Researcher: What surface does this 90-residue minibinder cover? The target is an MPN domain-containing protein from Trypanosoma, possibly just one domain of it.

Target: MSSSSTPSVVSSVEAHAKALLHCQKYPTQAVSGFLIGKRLTESGASDSVFVADAVPLFHTIMMTHPHPMLSVAYAQVSSYARTKGLVLLGYYVANERAGDSGISPLTTNVLRMLHDKVSTGHNPLLWTIVGANRAEGVDVRPSYYMGGKNYLPAPELTFGRWNSDTLSCEAITSNTEAVEVFENAVDAFKQFQLVDFEDHLERVQLNYLEQTVQV

Starting binder: MSEEERKLKELAKEIQDANEPLVAEINELEDKEGVDELMAEAKEVAKEISDLLENLLKGEISIDEAKEIYEGLEKDNDEVIRKIEEALNR

Co-folded model of the target and the binder:
Amino acid sequence: MSSSSTPSVVSSVEAHAKALLHCQKYPTQAVSGFLIGKRLTESGASDSVFVADAVPLFHTIMMTHPHPMLSVAYAQVSSYARTKGLVLLGYYVANERAGDSGISPLTTNVLRMLHDKVSTGHNPLLWTIVGANRAEGVDVRPSYYMGGKNYLPAPELTFGRWNSDTLSCEAITSNTEAVEVFENAVDAFKQFQLVDFEDHLERVQLNYLEQTVQV
Amino acid sequence: MSEEERKLKELAKEIQDANEPLVAEINELEDKEGVDELMAEAKEVAKEISDLLENLLKGEISIDEAKEIYEGLEKDNDEVIRKIEEALNR
């Protein structure tokens, strides 16, 4: 079988823009969050996925261990995803330094936790956000956590939307259009409306789960 | 759009545009050794500008208040950029 035609990652423009806006809100800090969506292939053969949404979690990443409340975030996000007919697919991280494509031991610890909790036969998705601004450009690098310290790079993101009438994913948005959605949201200052789980912990009435960043 | 909404958007854009070069300078400084104090100073200025912008957009301060605060932060921004460029050009 052509395993070089590796599992694709199709993203909604909303999920992509939201993860990038999280970086825009905290441009000199590391940020992270969860990815939720649908699996497009049967388990065990391929990990092709549609990322429907990103759920911002942290903008203060600890240097020595994952956030103490990570398991609470996992439970809340998993429950929220299920109400939308979605599942938790993985995690996104932007390192403090733009251009840094490294995967830290702390990130690997999170992916290991997800690997233990995600359905058997599926590898967690990681988005490493390497560029998230106009000056550096947009650069989101998907990979799959394979266990241990091993990651399998995935093909460059493609963009589309879920069609509930046909119960299928339509790949209808170019990379240029996806970047424009993000840039328009920045021009509208949508990053300042974005709420993450850390914000929710400080003010529990803030909703970090259901929010929109499109203009 | 009301005149006040237009003025707010224009000021917010000005502040946001000023912050982008500082963030870029901070990123270039992160590889250099011996700059911890300058890095902390630069990140604090960037955070203050970002906080100002957020407070303006949420209506927690007036346009006039934001302009006054920004005048001081613009000077801080310029000074920090100058220091970073000295450290990088060396």
């Amino acid at each position: 079988m052509s395993s070089s035609s590796t599992p694709s990652v199709v993203s909604s423009v909303e999920a992509h823009a939201k993860a990038l806006l999280h970086c825009q809100k905290y441009p000199t800090q590391a940020v992270s969050g969860f990815l939720i969506g649908k699996r497009l292939t049967e388990s065990g053969a391929s990990d092709s996925v549609f990322v429907a949404d990103a759920v911002p979690l942290f903008h203060t990443i600890m240097m020595t261990h994952p956030h103490p409340m990570l398991s609470v975030a996992y439970a809340q996000v998993s429950s929220y995803a299920r109400t939308k007919g979605l599942v938790l697919l993985g995690y996104y991280v932007a390192n403090e330094r733009a251009g840094d494509s490294g995967i830290s031991p702390l990130t690997t610890n999170v992916l290991r936790m997800l690997h233990d909790k995600v359905s058997t036969g599926h590898n967690p998705l990681l988005w490493t956000i390497v560029g998230a601004n106009r000056a550096e450009g947009v650069d989101v690098r998907p990979s799959y956590y394979m266990g241990g310290k091993n990651y399998l790079p995935a093909p460059e993101l493609t963009f589309g939307r879920w069609n509930s009438d046909t119960l299928s994913c339509e790949a209808i948005t170019s990379n240029t259009e996806a970047v424009e959605v993000f840039e328009n949201a920045v021009d509208a200052f949508k990053q300042f409306q974005l709420v993450d789980f850390e914000d929710h912990l400080e003010r529990v009435q803030l909703n970090y789960l259901e929010q929109t960043v499109q203009v | 759009m009301s005149e006040e909404e237009r003025k707010l958007k224009e000021l917010a854009k000005e502040i946001q545009d000023a912050n982008e070069p500082l963030v870029a300078e901070i990123n270039e400084l992160e590889d250099k050794e011996g700059v911890d104090e300058l890095m902390a100073e630069a990140k604090e200025v960037a955070k203050e500008i970002s906080d100002l912008l957020e407070n303006l957009l949420k209506g927690e301060i007036s346009i006039d208040e934001a302009k006054e605060i920004y005048e001081g932060l613009e000077k801080d921004n310029d000074e920090v950029i100058r220091k970073i460029e000295e450290a990088l050009n060396r």

Modeller: It spans the target's aromatic Phe189 and Phe192, a loop bearing Pro27 and Thr28, and the charged Glu96, Arg97 and Arg134, using its first and second helices. Every structure and effect on binding here is a computational prediction, not a measurement.

Researcher: Does p.Tyr70Phe reduce the binder's affinity?

Modeller: Yes, predicted affinity falls sharply, and no reliable pose emerges. Binder Tyr70, in helix 3, has no steady target contact, so the interface doesn't explain why losing its hydroxyl matters.

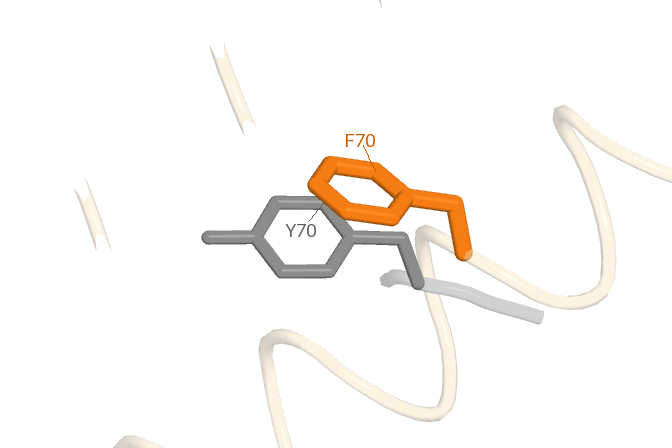
p.Tyr70Phe overlaid on the starting pose, with the old side chain gray and the new one orange; target residues, blue elsewhere, are too distant to draw. Dashes in these pictures mark polar contacts in a single prediction; some don't hold up in repeat predictions, and the text doesn't count them.

Researcher: Would a p.Lys9Trp/p.Leu53Phe variant lose grip?

Modeller: Yes, its modelled grip loosens greatly, leaving its placement uncertain. Lys9 in helix 1 has no regular partner, while Leu53 in helix 2 rests against target Phe189 and Phe192. A ring may crowd that spot, but either mutation could be responsible.

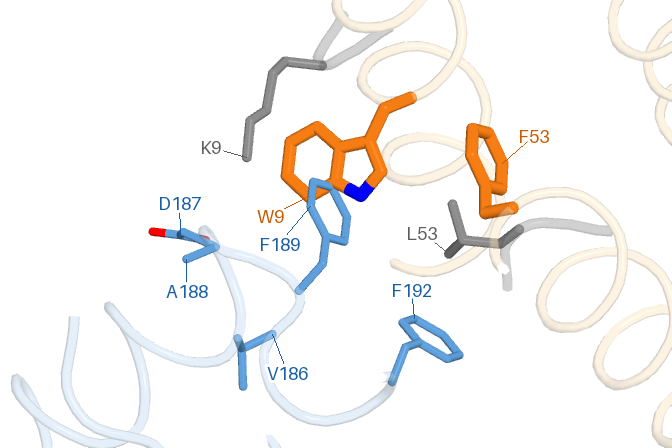
p.Lys9Trp/p.Leu53Phe overlaid on the starting pose, with target Val186, Phe189 and Phe192.

Researcher: Is p.Asn27Asp/p.Glu28Tyr likely to make the binder stickier?

Modeller: No, predicted binding is about unchanged. In helix 1, Asn27 only grazes target Arg97, Ala98 and Glu136, whereas Asp27 lies against Ala98 and hydrogen-bonds to its backbone. Binder position 28 has no lasting contact either way. Binder Lys13 also loses its like-charge approach to target Arg134, with no evident benefit.

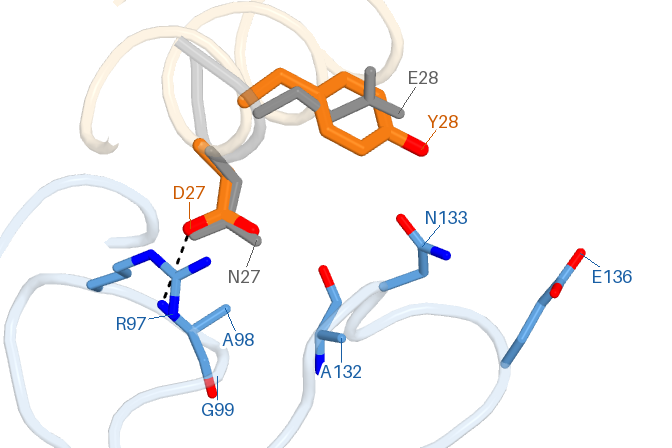
p.Asn27Asp/p.Glu28Tyr with target Arg97, Ala98 and Glu136.

Researcher: Does p.Asn19Val reduce affinity?

Modeller: No, computed affinity seems steady. Neither side chain at this helix 1 position engages the target consistently.

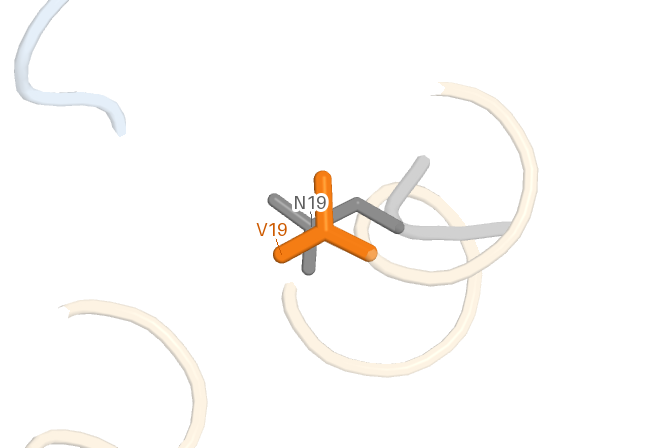
p.Asn19Val, with no target residue close enough to draw.

Researcher: Would p.Ala12Asn/p.Val23Gln loosen its grip?

Modeller: Yes, the predicted grip is far weaker, with no dependable pose. In helix 1, Ala12 touches target Phe189 and Val23 touches target Pro27. Larger polar amides plausibly suit these nonpolar contacts poorly, though their effects can't be separated.

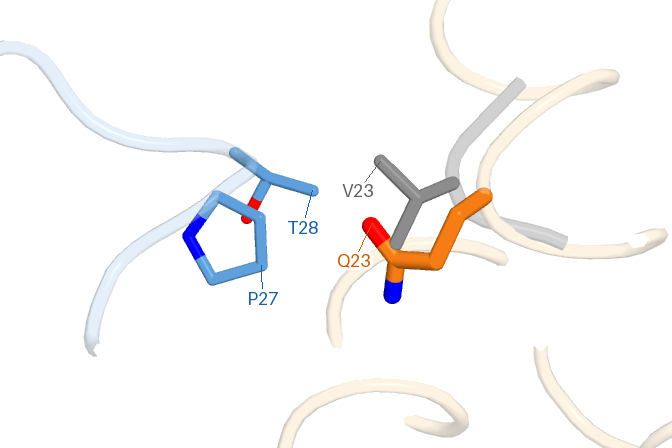
p.Val23Gln overlaid on the starting pose, with target Pro27 and Thr28.

Researcher: Is p.Lys43Arg/p.Leu57Ala likely to be stickier?

Modeller: No, it is predicted to be much less sticky. In helix 2, Lys43 lies along target Thr28 and forms a salt bridge with Glu96. Arg43 keeps the bridge and hydrogen-bonds to the Thr28 backbone, and binder Val23 picks up target Asn133. However, Leu57 touches both target phenylalanines and Ala57 reaches only Phe192. Lost hydrophobic cover may outweigh the gains, though arginine isn't cleared.

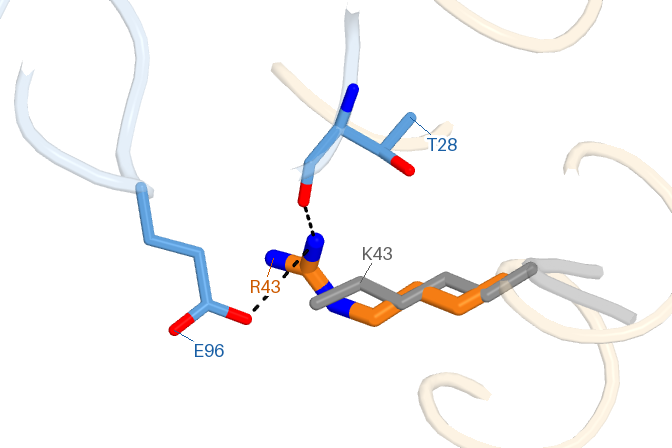
p.Lys43Arg with target Thr28 and Glu96.

Researcher: Does p.Ala12Arg/p.Ile26Val reduce affinity?

Modeller: Yes, expected affinity drops steeply, and the pose becomes unreliable. Arginine puts a long, charged chain beside target Phe189, while valine shortens the helix 1 residue that meets target Thr28. Either could hurt.

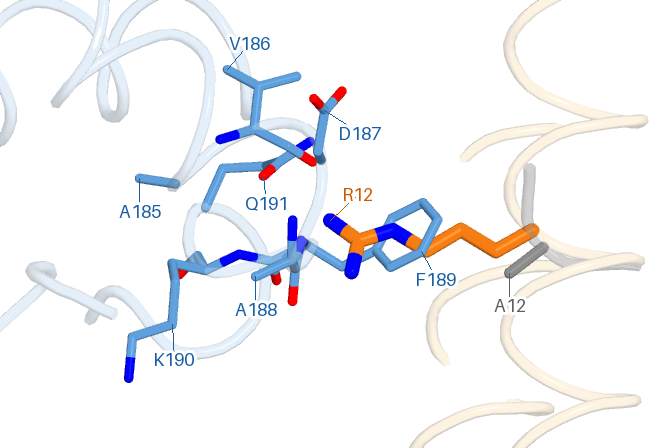
p.Ala12Arg overlaid on the starting pose, with target Val186, Asp187 and Phe189.

Researcher: Would p.Asn27Asp alone lose grip?

Modeller: No, its modelled grip stays about the same. Asp27 again bonds to the target's Ala98 backbone, now adding a salt bridge to Arg134. Binder Lys13 no longer crowds that arginine, but Leu53 loses target Phe189, so the changes may cancel.

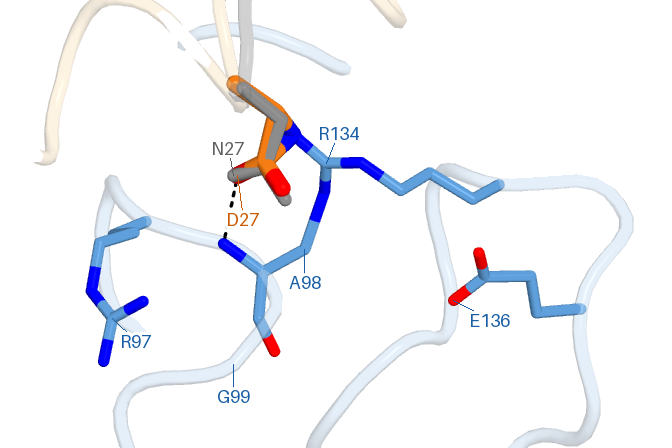
p.Asn27Asp with target Ala98, Arg134 and Glu136.

Researcher: Is p.Lys43Phe likely to be stickier?

Modeller: No, it is predicted to be far less sticky, with no trustworthy pose. Phenylalanine cannot replace lysine's salt bridge to target Glu96, suggesting that the positive charge matters.

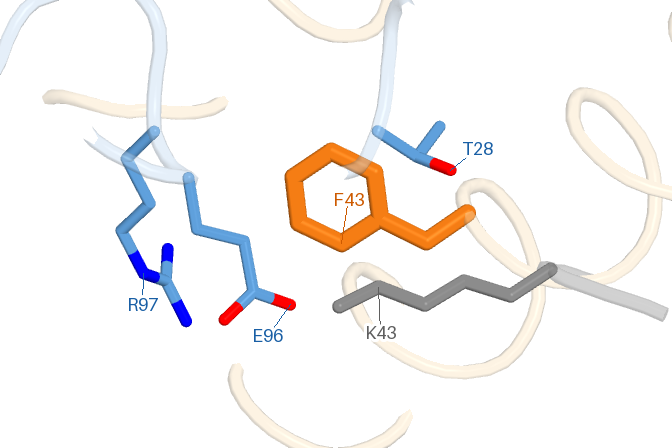
p.Lys43Phe with target Thr28, Glu96 and Arg97.

Researcher: Does p.Gln16Phe/p.Lys43Tyr reduce affinity?

Modeller: Yes, computed affinity decreases greatly. In helix 1, Gln16 touches target Phe189, and Phe16 adds Val186. Tyr43 retains target Thr28 but meets Glu96 with only a hydrogen bond. Losing the charge again is a plausible cause, although Phe16 may contribute.

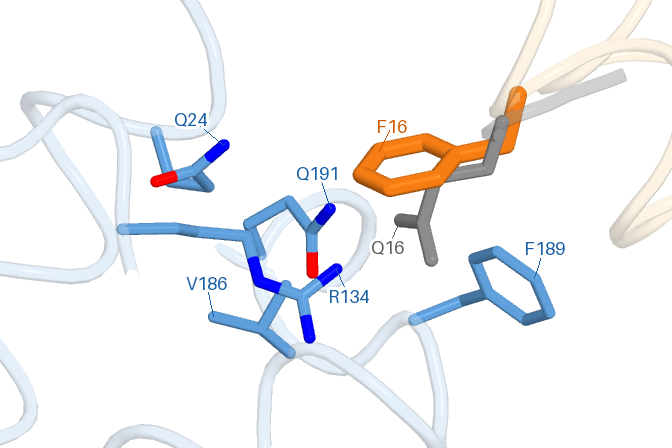
p.Gln16Phe with target Val186, Phe189 and Gln191.

Researcher: Would p.Asp31Tyr/p.Leu53Tyr loosen its grip?

Modeller: Yes, the predicted grip weakens drastically, and placement is uncertain. Helix 1 gives up the Asp31 salt bridge to target Arg97, and position 53 again presents a ring to the target's phenylalanines. Both are suspects.

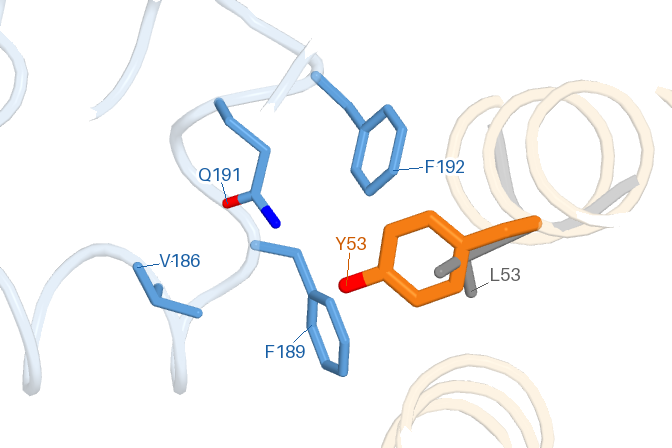
p.Leu53Tyr overlaid on the starting pose, with target Phe189 and Phe192.

Researcher: Is p.Gln16Leu/p.Asn27Met likely to be stickier?

Modeller: No, modelled binding is far weaker, without a convincing pose. Both mutations remove hydrogen-bonding amides, one beside target Phe189 and one near Ala98 and Glu136. Polarity may matter at either site.

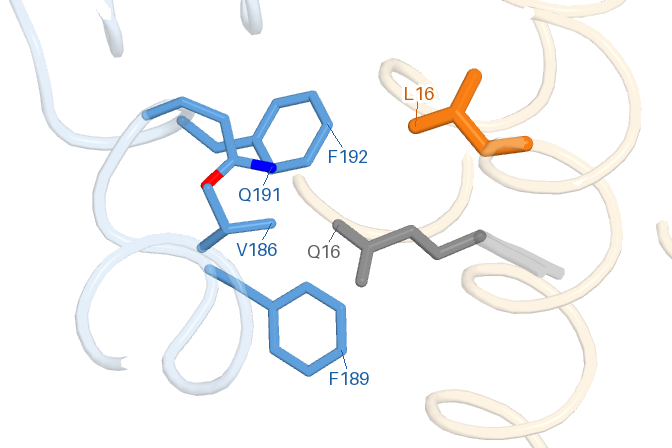
p.Gln16Leu overlaid on the starting pose, with target Val186, Phe189 and Gln191.

Researcher: Does p.Glu30Asn reduce affinity?

Modeller: No, predicted affinity increases, and this variant becomes the current lead. Glu30 in helix 1 lies against target Arg97 but close to the equally negative Glu96. Neutral Asn30 keeps the Arg97 contact, so relief of repulsion is the likely reason. The Lys13 approach to target Arg134 also disappears, but it does so in several variants that don't improve.

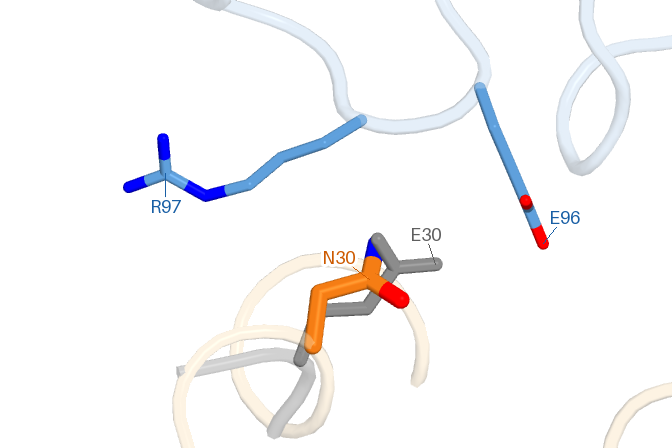
p.Glu30Asn with target Glu96 and Arg97.

Researcher: Would the current lead lose grip with p.Ser50Asn/p.Leu57Val?

Modeller: No, its modelled grip tightens, and both mutations carry forward. In helix 2, Ser50 only brushes target Lys25 and Phe192, while the longer Asn50 hydrogen-bonds to the Lys25 backbone and settles against Phe192. Val57 keeps Phe189 but releases Phe192, which binder Lys58 now touches and bonds to through the target backbone. Neither mutation can be credited alone.

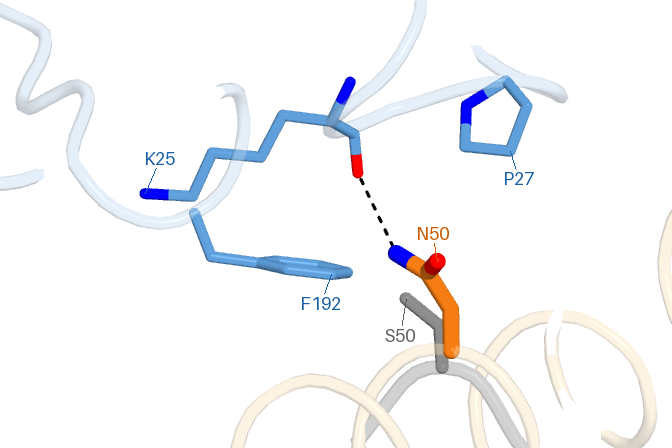
p.Ser50Asn with target Lys25, Pro27 and Phe192.

Researcher: Is p.Ala12Gly/p.Pro21Gly likely to make it stickier?

Modeller: Yes, it is predicted to be stickier and becomes the current lead. Gly12 scarcely reaches target Phe189, and position 21 has no steady partner before or after. Elsewhere, binder Gln16 gains a hydrogen bond to target Gln191, and Asp17 a salt bridge to Arg134. Asn27 loses the contacts with target Ala98 that it has in the previous lead, and Lys58 loses its hydrogen bond. Removing a methyl and a helix-distorting proline may let helix 1 sit differently, but each mutation's share is unknown.

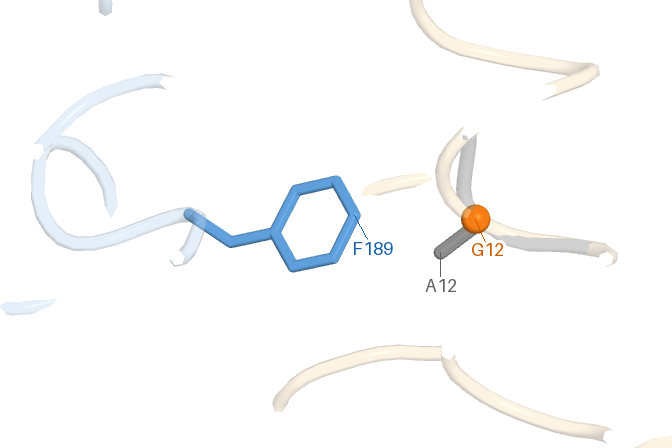
p.Ala12Gly with target Phe189.

Researcher: Does p.Gly12Trp reduce affinity?

Modeller: Yes, computed affinity decreases, so glycine stays. Trp12 presses against target Phe189 and binder Val57 picks up Phe192. However, Gln16 loses a hydrogen bond to the target's Val186 backbone, and Asp17 and Glu20 both lose salt bridges to Arg134. The bulk probably holds helix 1 away from these partners.

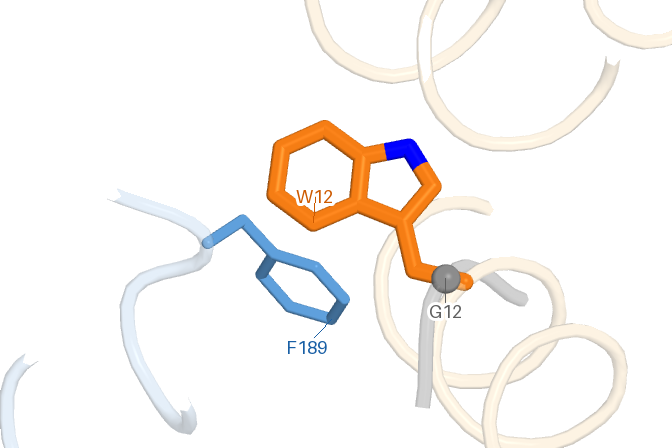
p.Gly12Trp with target Phe189.

Researcher: Would p.Glu20Ala/p.Val57Ile loosen its grip?

Modeller: No, the predicted grip stays about the same, and the current lead stands. Ala20 drops the helix 1 salt bridge to target Arg134, and Asp17 loses its bridge too. Ile57 reaches both target phenylalanines where valine reaches only Phe189, which may compensate.

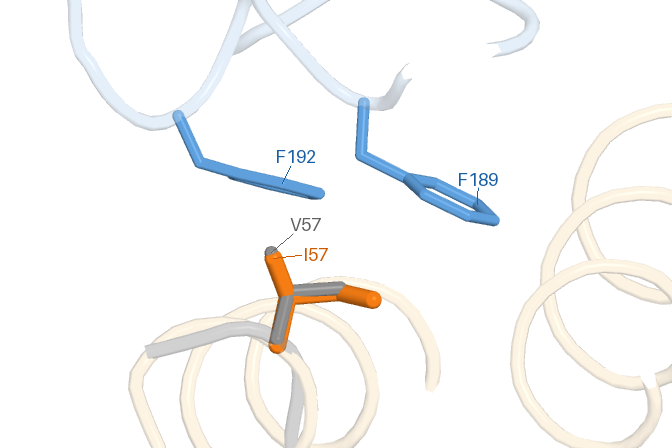
p.Val57Ile with target Phe189 and Phe192.

Researcher: Which design is best overall?

Modeller: The one carrying p.Ala12Gly/p.Pro21Gly/p.Glu30Asn/p.Ser50Asn/p.Leu57Val. It is predicted to bind far better than the start, with a confidently modelled interface.

Final binder: MSEEERKLKELGKEIQDANEGLVAEINELNDKEGVDELMAEAKEVAKEINDLLENLVKGEISIDEAKEIYEGLEKDNDEVIRKIEEALNR

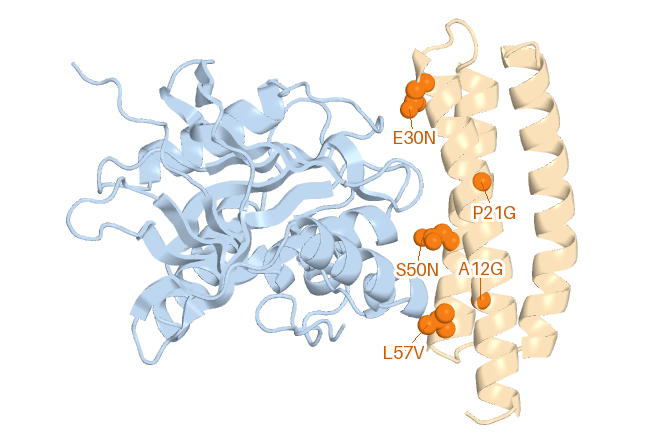
The final complex, with the target pale blue, the binder pale orange and the side chains that differ from the start as orange spheres.

Researcher: What does this target want from a binder?

Modeller: The predictions favor aliphatic side chains against the target's phenylalanines: leucine at binder position 53 and valine or perhaps isoleucine at 57, flanked by Glu54 and Lys58. Binder Val23 covers target Pro27, and position 12 does best kept very small.

Around these contacts, they favor matched charges: binder Lys43 for target Glu96, Asp31 for Arg97, and Asp17 and Glu20 for Arg134, although that last pairing appears tradeable. Neutral amides fill out the interface, with binder Gln16 bonding to target Val186 and Gln191, Asn27 to Glu136 and Asn50 to Lys25, while Asn30 rests on Arg97.

They disfavor an acid at binder position 30, bulk at 12, an aromatic ring at 43 and loss of the Tyr70 hydroxyl. Rings at 53, alanine at 57 and hydrophobic residues at 16 also look risky, though these appear only alongside other mutations.